The target is putative transposase A, a bacterial protein.

Target sequence: MAKKRIEESKIFQILKEAESGIPIKELSRKYGITEQTFYRWRNKYNGLELSDIKQMKELERENSELKKIVANMALEIQAIKNVLGKKF

Starting nanobody, numbered sequentially along the chain: QVQLVESGGGLVQAEGSLRLSCLVSGDIFAVSLLGWYRQAPGKQREFVARILAFGTTGYADSVRGRFTISKDNSKKTLYLQMGSLQPEDTAVYYCRLLKDDSYWGQGTQVTVSS

Folding the sequences together gives this model.
Amino acid sequence: MAKKRIEESKIFQILKEAESGIPIKELSRKYGITEQTFYRWRNKYNGLELSDIKQMKELERENSELKKIVANMALEIQAIKNVLGKKF
Amino acid sequence: QVQLVESGGGLVQAEGSLRLSCLVSGDIFAVSLLGWYRQAPGKQREFVARILAFGTTGYADSVRGRFTISKDNSKKTLYLQMGSLQPEDTAVYYCRLLKDDSYWGQGTQVTVSS
Repeated sequence: MAKKRIEESKIFQILKEAESGIPIKELSRKYGITEQTFYRWRNKYNGLELSDIKQMKELERENSELKKIVANMALEIQAIKNVLGKKF
Repeated sequence: QVQLVESGGGLVQAEGSLRLSCLVSGDIFAVSLLGWYRQAPGKQREFVARILAFGTTGYADSVRGRFTISKDNSKKTLYLQMGSLQPEDTAVYYCRLLKDDSYWGQGTQVTVSS
């Protein structure tokens, strides 16, 4: 039986089922996850909502893109300085 | 190497107020998900409050209306203003910065006497 990648939306569903009283061993069997994986998720997402995770991931993506832009700008500034240094 | 240092804990009378601070090292403070958690003796660590990068807050039901989470990006400091404190709020309070893994402070003790 092939395992699927588990999206955060499904993770939050599984965590909600555990809060409603479904035993972790039953959830492990039903969703094909280890109990260790379930406890890792519970610890990670304690106190969080799915929308919080989505915002965090979007900010990480934007931060990475901004870092690329800044790096390119720094390279362009250095090239300009090299040209100006030759003129002075 | 993110480091978090809590302060402001102490002994306070019931119905009193206390303000916790968490100083965070590193450049990721402003864009990170930040939160306060607490652990009472013999209990698991529980969620208290969180604040998102742009200021949206969330609270555990047990503290809603009594506690206020806030942050100051220029000082890289997370705050928890605790009002109307009760003995059941007695715990070690931890600040948290969530990235791929969580970064935690060492905790500050809050004790509320009746």

All structures and binding outcomes here come from computational prediction, not from measurement.

The first round makes D100I in the binder's CDR3. The starting design has no reliably modelled position on the target, so the aspartate has no known contacts. Computationally, the binder carrying D100I compares unfavorably with the start. It also finds no clear placement, leaving the result unexplained.

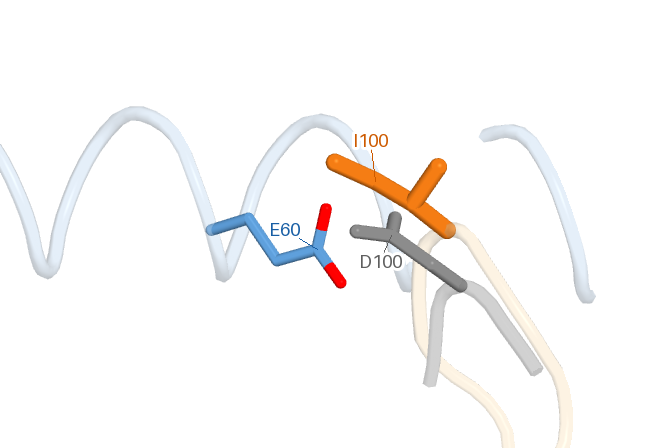
D100I near target E60, with the old side chain in gray, the new one in orange and the target in blue. In every panel, a dashed line is a polar contact in that particular model; some don't hold up in repeat predictions, and the text doesn't count them.

Next, L52N replaces a CDR2 leucine that likewise has no established partner. The variant is predicted to bind about as well as the start. The asparagine hydrogen-bonds to target D52 and Q55, but these bonds bring no net gain, and the leucine stays.

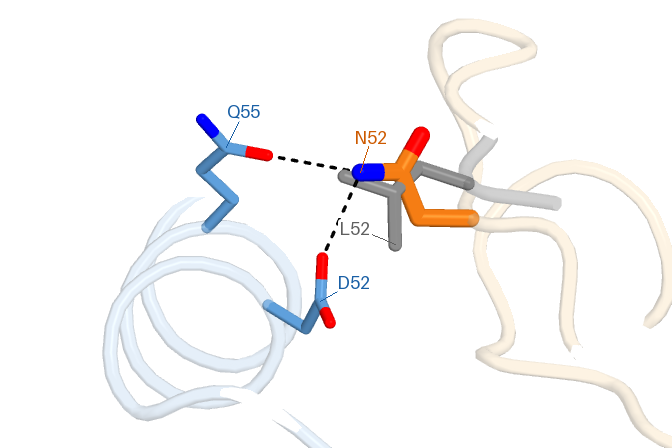
L52N with target D52 and Q55.

L33I/R50N/L98Y/K99E alters all three CDRs, at positions whose contacts are still undefined. Together, these mutations push predicted binding downward. The complex remains uncertain, and no single mutation can be blamed.

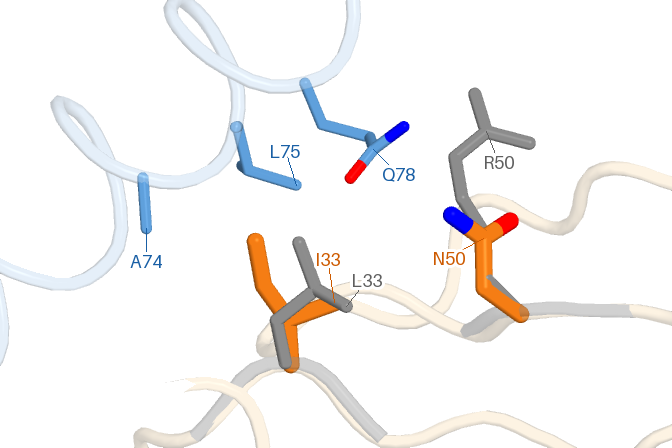
R50N and L33I with target A74, L75 and Q78, the old binder overlaid on the new pose.

R50L changes the CDR2 arginine alone, again with no known contacts to go on. The computed outcome is a loss of binding. No dependable pose emerges, though the missing positive charge may matter.

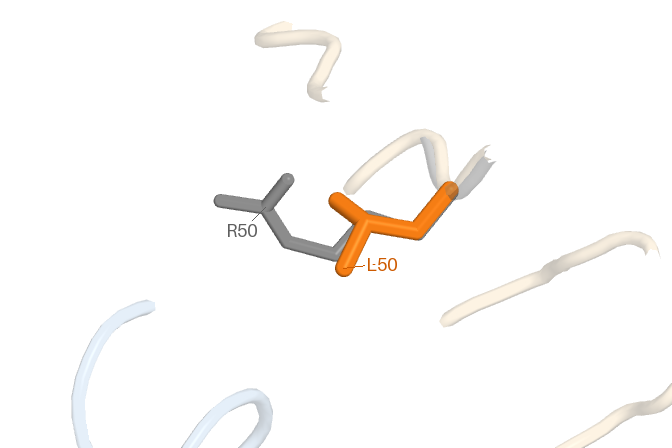
R50L, the old binder overlaid on the new pose, with no target residue close enough to draw.

R50V puts a shorter, branched hydrocarbon at the same position. In the model, this binder compares unfavorably with the start. Its placement is unresolved too, but two hydrophobic replacements now suggest that the arginine offers something they cannot.

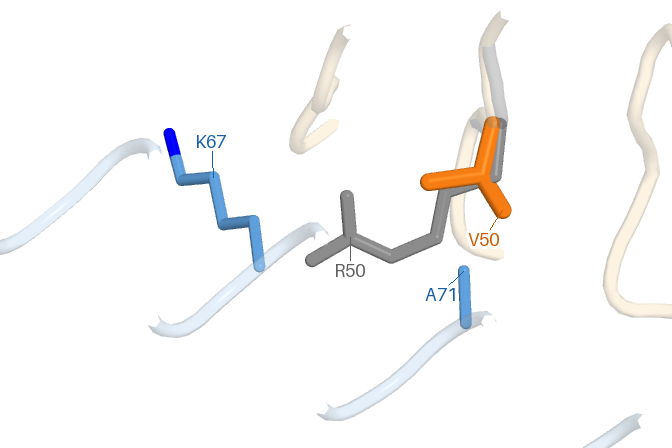
R50V with target K67 and A71, the old binder overlaid on the new pose.

L52F swaps the CDR2 leucine, still without a defined partner, for an aromatic ring. The variant is a weaker predicted binder than the start. There is no trustworthy pose to show why, and the starting design remains the best design so far.

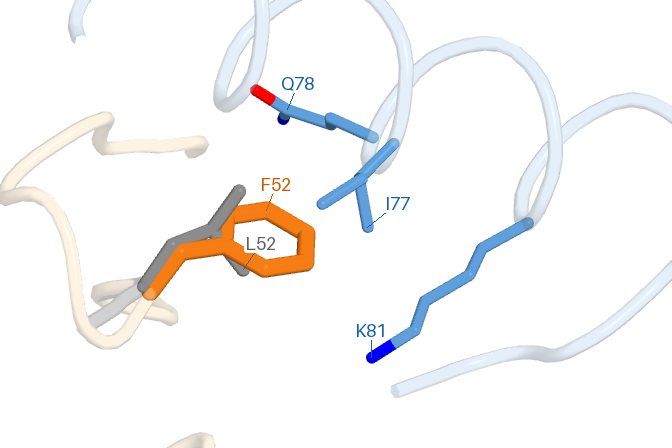
L52F with target I77, Q78 and K81, the old binder overlaid on the new pose.

A53G removes the methyl group of a CDR2 alanine with no assigned contacts. This pushes predicted binding upward, and A53G is carried forward. The binder now has a defined pose, in which G53 only grazes target L59. With so little direct contact, the benefit probably comes from added backbone freedom or from letting the loop sit closer to the target helix.

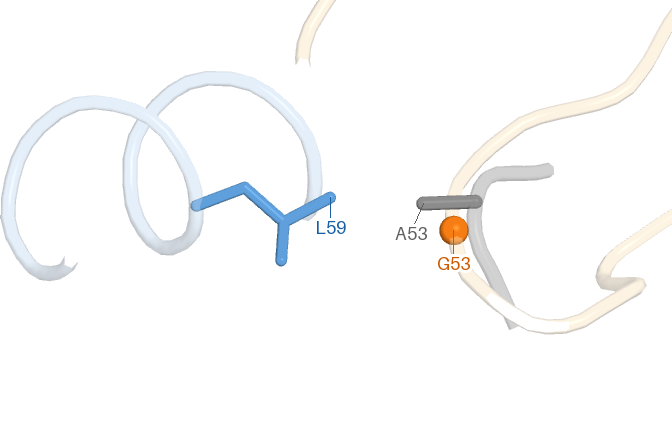
A53G with target L59.

R50M replaces an arginine whose role is now visible: it forms a salt bridge with target D52, rests against L48 and D52, and hydrogen-bonds to the backbone of target G47. The predicted outcome is a large loss of binding, and the defined pose disappears. Methionine is long and flexible but uncharged, which suggests that reach alone is not enough beside the target's aspartate.

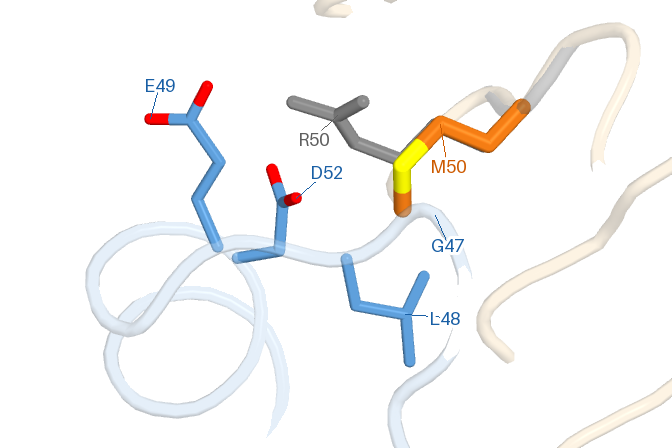
R50M overlaid on the earlier design's pose, with target G47, L48, E49 and D52.

R96L changes a CDR3 arginine that hydrogen-bonds to the backbone of target K44. Computationally, this binder fares far worse than the best design so far. It no longer settles on the target. Leucine's side chain cannot donate a hydrogen bond, which may be part of the cost.

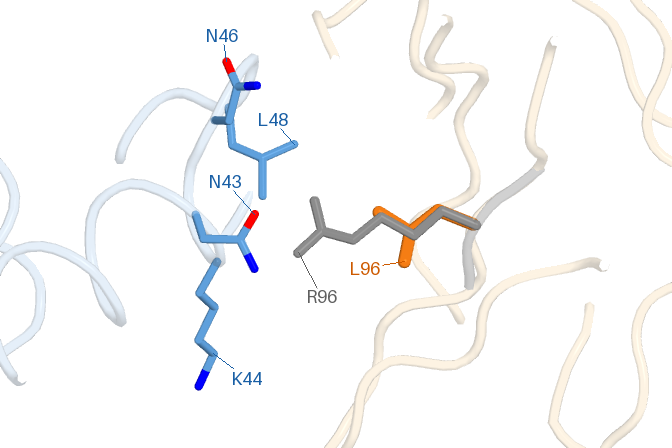
R96L overlaid on the earlier design's pose, with target N43, K44, N46 and L48.

L33M/R50W/L52I/R96S replaces both of those arginines and two leucines. Binder L33 lies against target L48 and D52, and binder L52 against target Q55, M56 and L59. The variant is predicted to be a much weaker binder, and it has no clear placement. Losing the arginines could be enough to account for this, so the round says little about the two leucines.

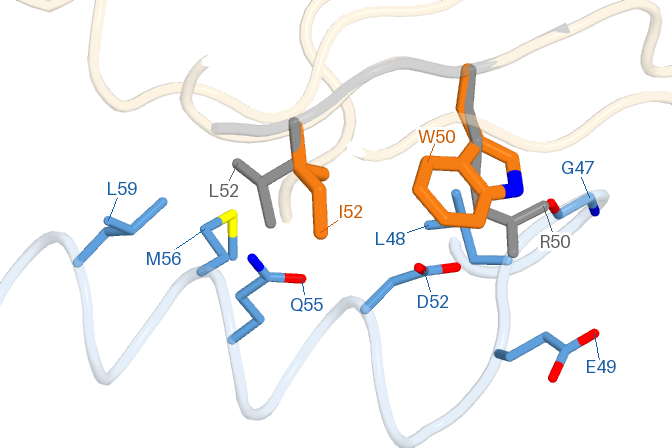
L52I and R50W overlaid on the earlier design's pose, with target residues including G47, D52, Q55 and M56.

F54T exchanges a CDR2 phenylalanine that makes no consistent target contact for a small polar residue. It pushes modelled binding upward and joins A53G in the best design so far. The threonine sits against target Q55 and hydrogen-bonds to it, plausibly a better use of the position than an idle ring.

The surrounding contacts shift as well. Binder L33 and L98 now reach target M56, while binder L52 trades M56 and L59 for target D52. Binder R50 gives up its bond to the target's G47 backbone. Some of the gain may come from this reseating.

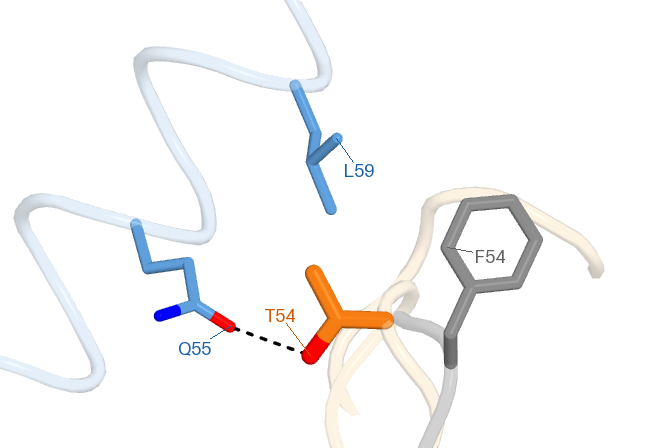
F54T with target Q55 and L59.

R96Q puts a neutral hydrogen-bond donor in place of the arginine that bonds to the backbone of target K44. The outcome is a large predicted loss of binding. Yet the glutamine keeps that bond, while binder Y37 loses its contact with target N46 and binder V31 gains one with target E60. The bond alone therefore seems insufficient. Arginine's charge or length may help seat the binder, a reading that also fits R96L.

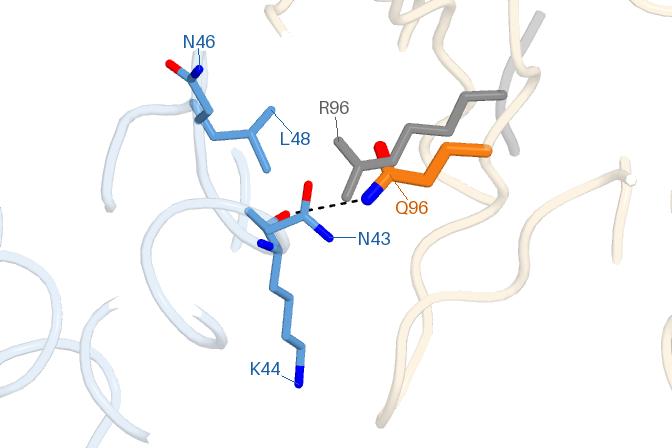
R96Q with target N43, K44, N46 and L48.

K99S shortens a CDR3 lysine that only brushes target M56 and E60. In the calculation, the binder carrying K99S is comparable to the best design so far. Serine makes the same faint contacts, so the lysine appears to add little in this design. The mutation is not kept.

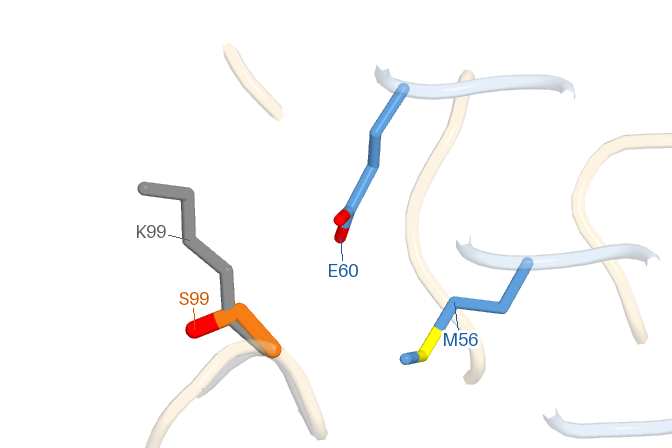
K99S with target M56 and E60.

S32A removes the hydroxyl from a CDR1 serine with no persistent target contact. The variant is predicted to be an equivalent binder. Alanine also stays clear of the target, which probably explains the indifference, and serine is retained.

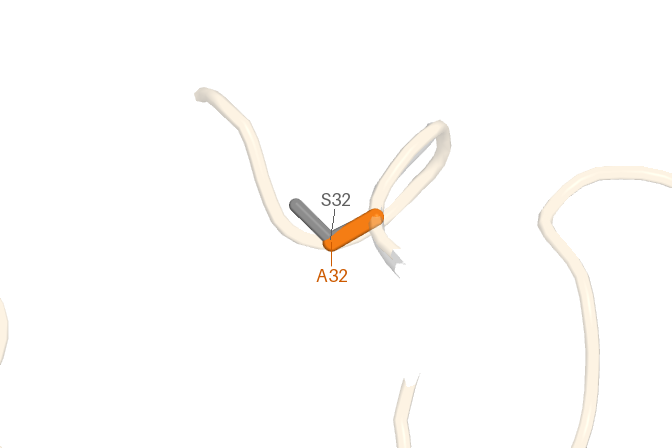
S32A, with no target residue close enough to draw.

R50K substitutes lysine for the arginine that leans on target L48 and D52 and forms a salt bridge with D52. Predicted binding moves neither up nor down to any real extent. Lysine preserves the salt bridge and the contact with D52, loses L48 and adds a hydrogen bond to the target's G47 backbone. Since every uncharged replacement tested here has fared worse, positive charge looks like the requirement. The best design so far keeps its arginine.

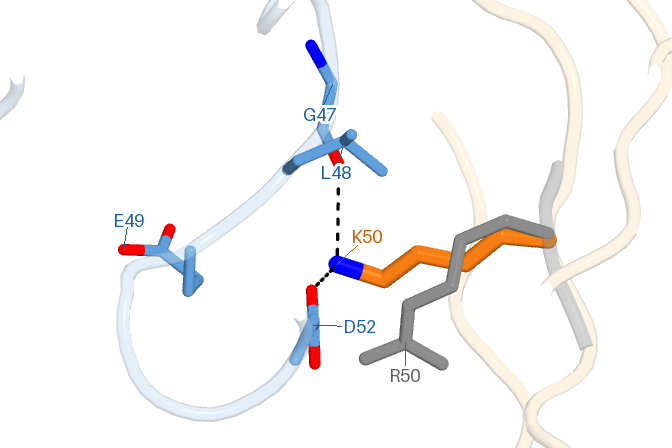
R50K with target G47, L48, E49 and D52.

V31I/L52E/G53R/L98I changes four binder residues along the interface. V31 touches target L59 and N63, L52 touches target D52 and Q55, G53 skims target L59, and L98 touches target K44 and M56. The computed outcome is a large loss of binding, with no reliable pose left. A glutamate could be repelled by target D52, and an arginine could crowd the spot where glycine helped, but neither is tested alone.

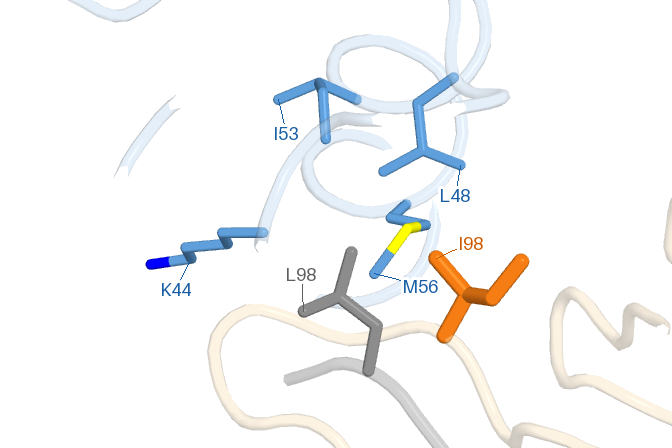
L98I with target K44, L48, I53 and M56.

S32A/L33I/T54R/G58K changes two positions in CDR1 and two in CDR2. Binder S32 and G58 have no regular partners, L33 lies against target L48, D52 and M56, and T54 hydrogen-bonds to target Q55. Computationally, this binder compares favorably with the best design so far, and all four mutations are kept.

Binder R54 now rests on target L59 and forms a salt bridge with E62. Binder K58 forms another with target E49 and hydrogen-bonds to the target's G47 backbone. I33 touches target D52, I53 and M56, while A32 just reaches M56. Elsewhere, binder K99 gains a salt bridge with target E60, binder F47 loses target N46, and binder L98 loses M56. Better charge matching with the target's glutamates is a likely reason for the gain, although the credit cannot be divided among the mutations.

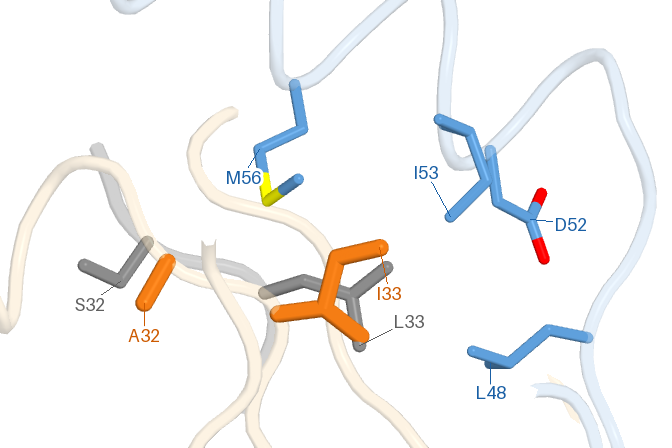
L33I and S32A with target L48, D52, I53 and M56.

The best design overall differs from the start by S32A/L33I/A53G/F54R/G58K. It is predicted to bind far better, with a confidently modelled interface.

Final sequence: QVQLVESGGGLVQAEGSLRLSCLVSGDIFAVAILGWYRQAPGKQREFVARILGRGTTKYADSVRGRFTISKDNSKKTLYLQMGSLQPEDTAVYYCRLLKDDSYWGQGTQVTVSS

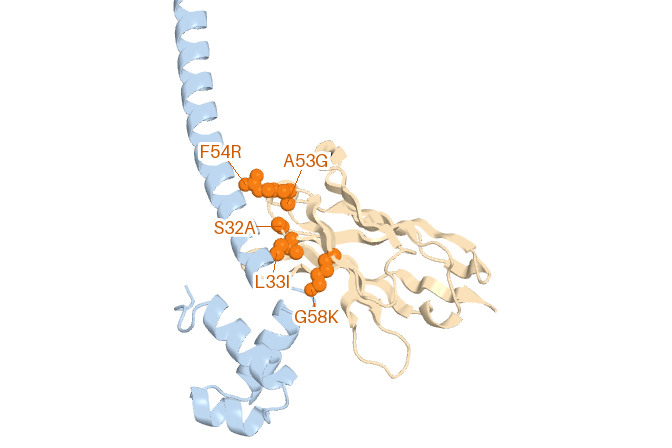
The final complex, with the target in pale blue, the binder in pale orange and the side chains that differ from the start as orange spheres.

The predictions favor a binder that brings positive charge to the target's acidic residues, from the loop around G47 through the following helix. The best-supported needs are arginine or lysine at binder position 50, facing target D52, and arginine at 96, by the backbone of target K44. Binder R54, K58 and K99 add salt bridges to target E62, E49 and E60, though their individual value in the final design is untested.

Among these charges, the model places medium-sized aliphatic side chains at binder positions 31, 33, 52 and 98, covering target L59, I53, M56, Q55 and K44. Glycine is favored over alanine at binder position 53. Framework Y37 and F47 meet target N46 and G47, and the backbone of binder D100 hydrogen-bonds to target K44.

Above all, the predictions argue against uncharged residues at 50 and 96, even one that preserves a hydrogen bond. They also disfavor phenylalanine at 52 and 54 and isoleucine at 100, although the results at 52 and 100 come from designs without a defined pose.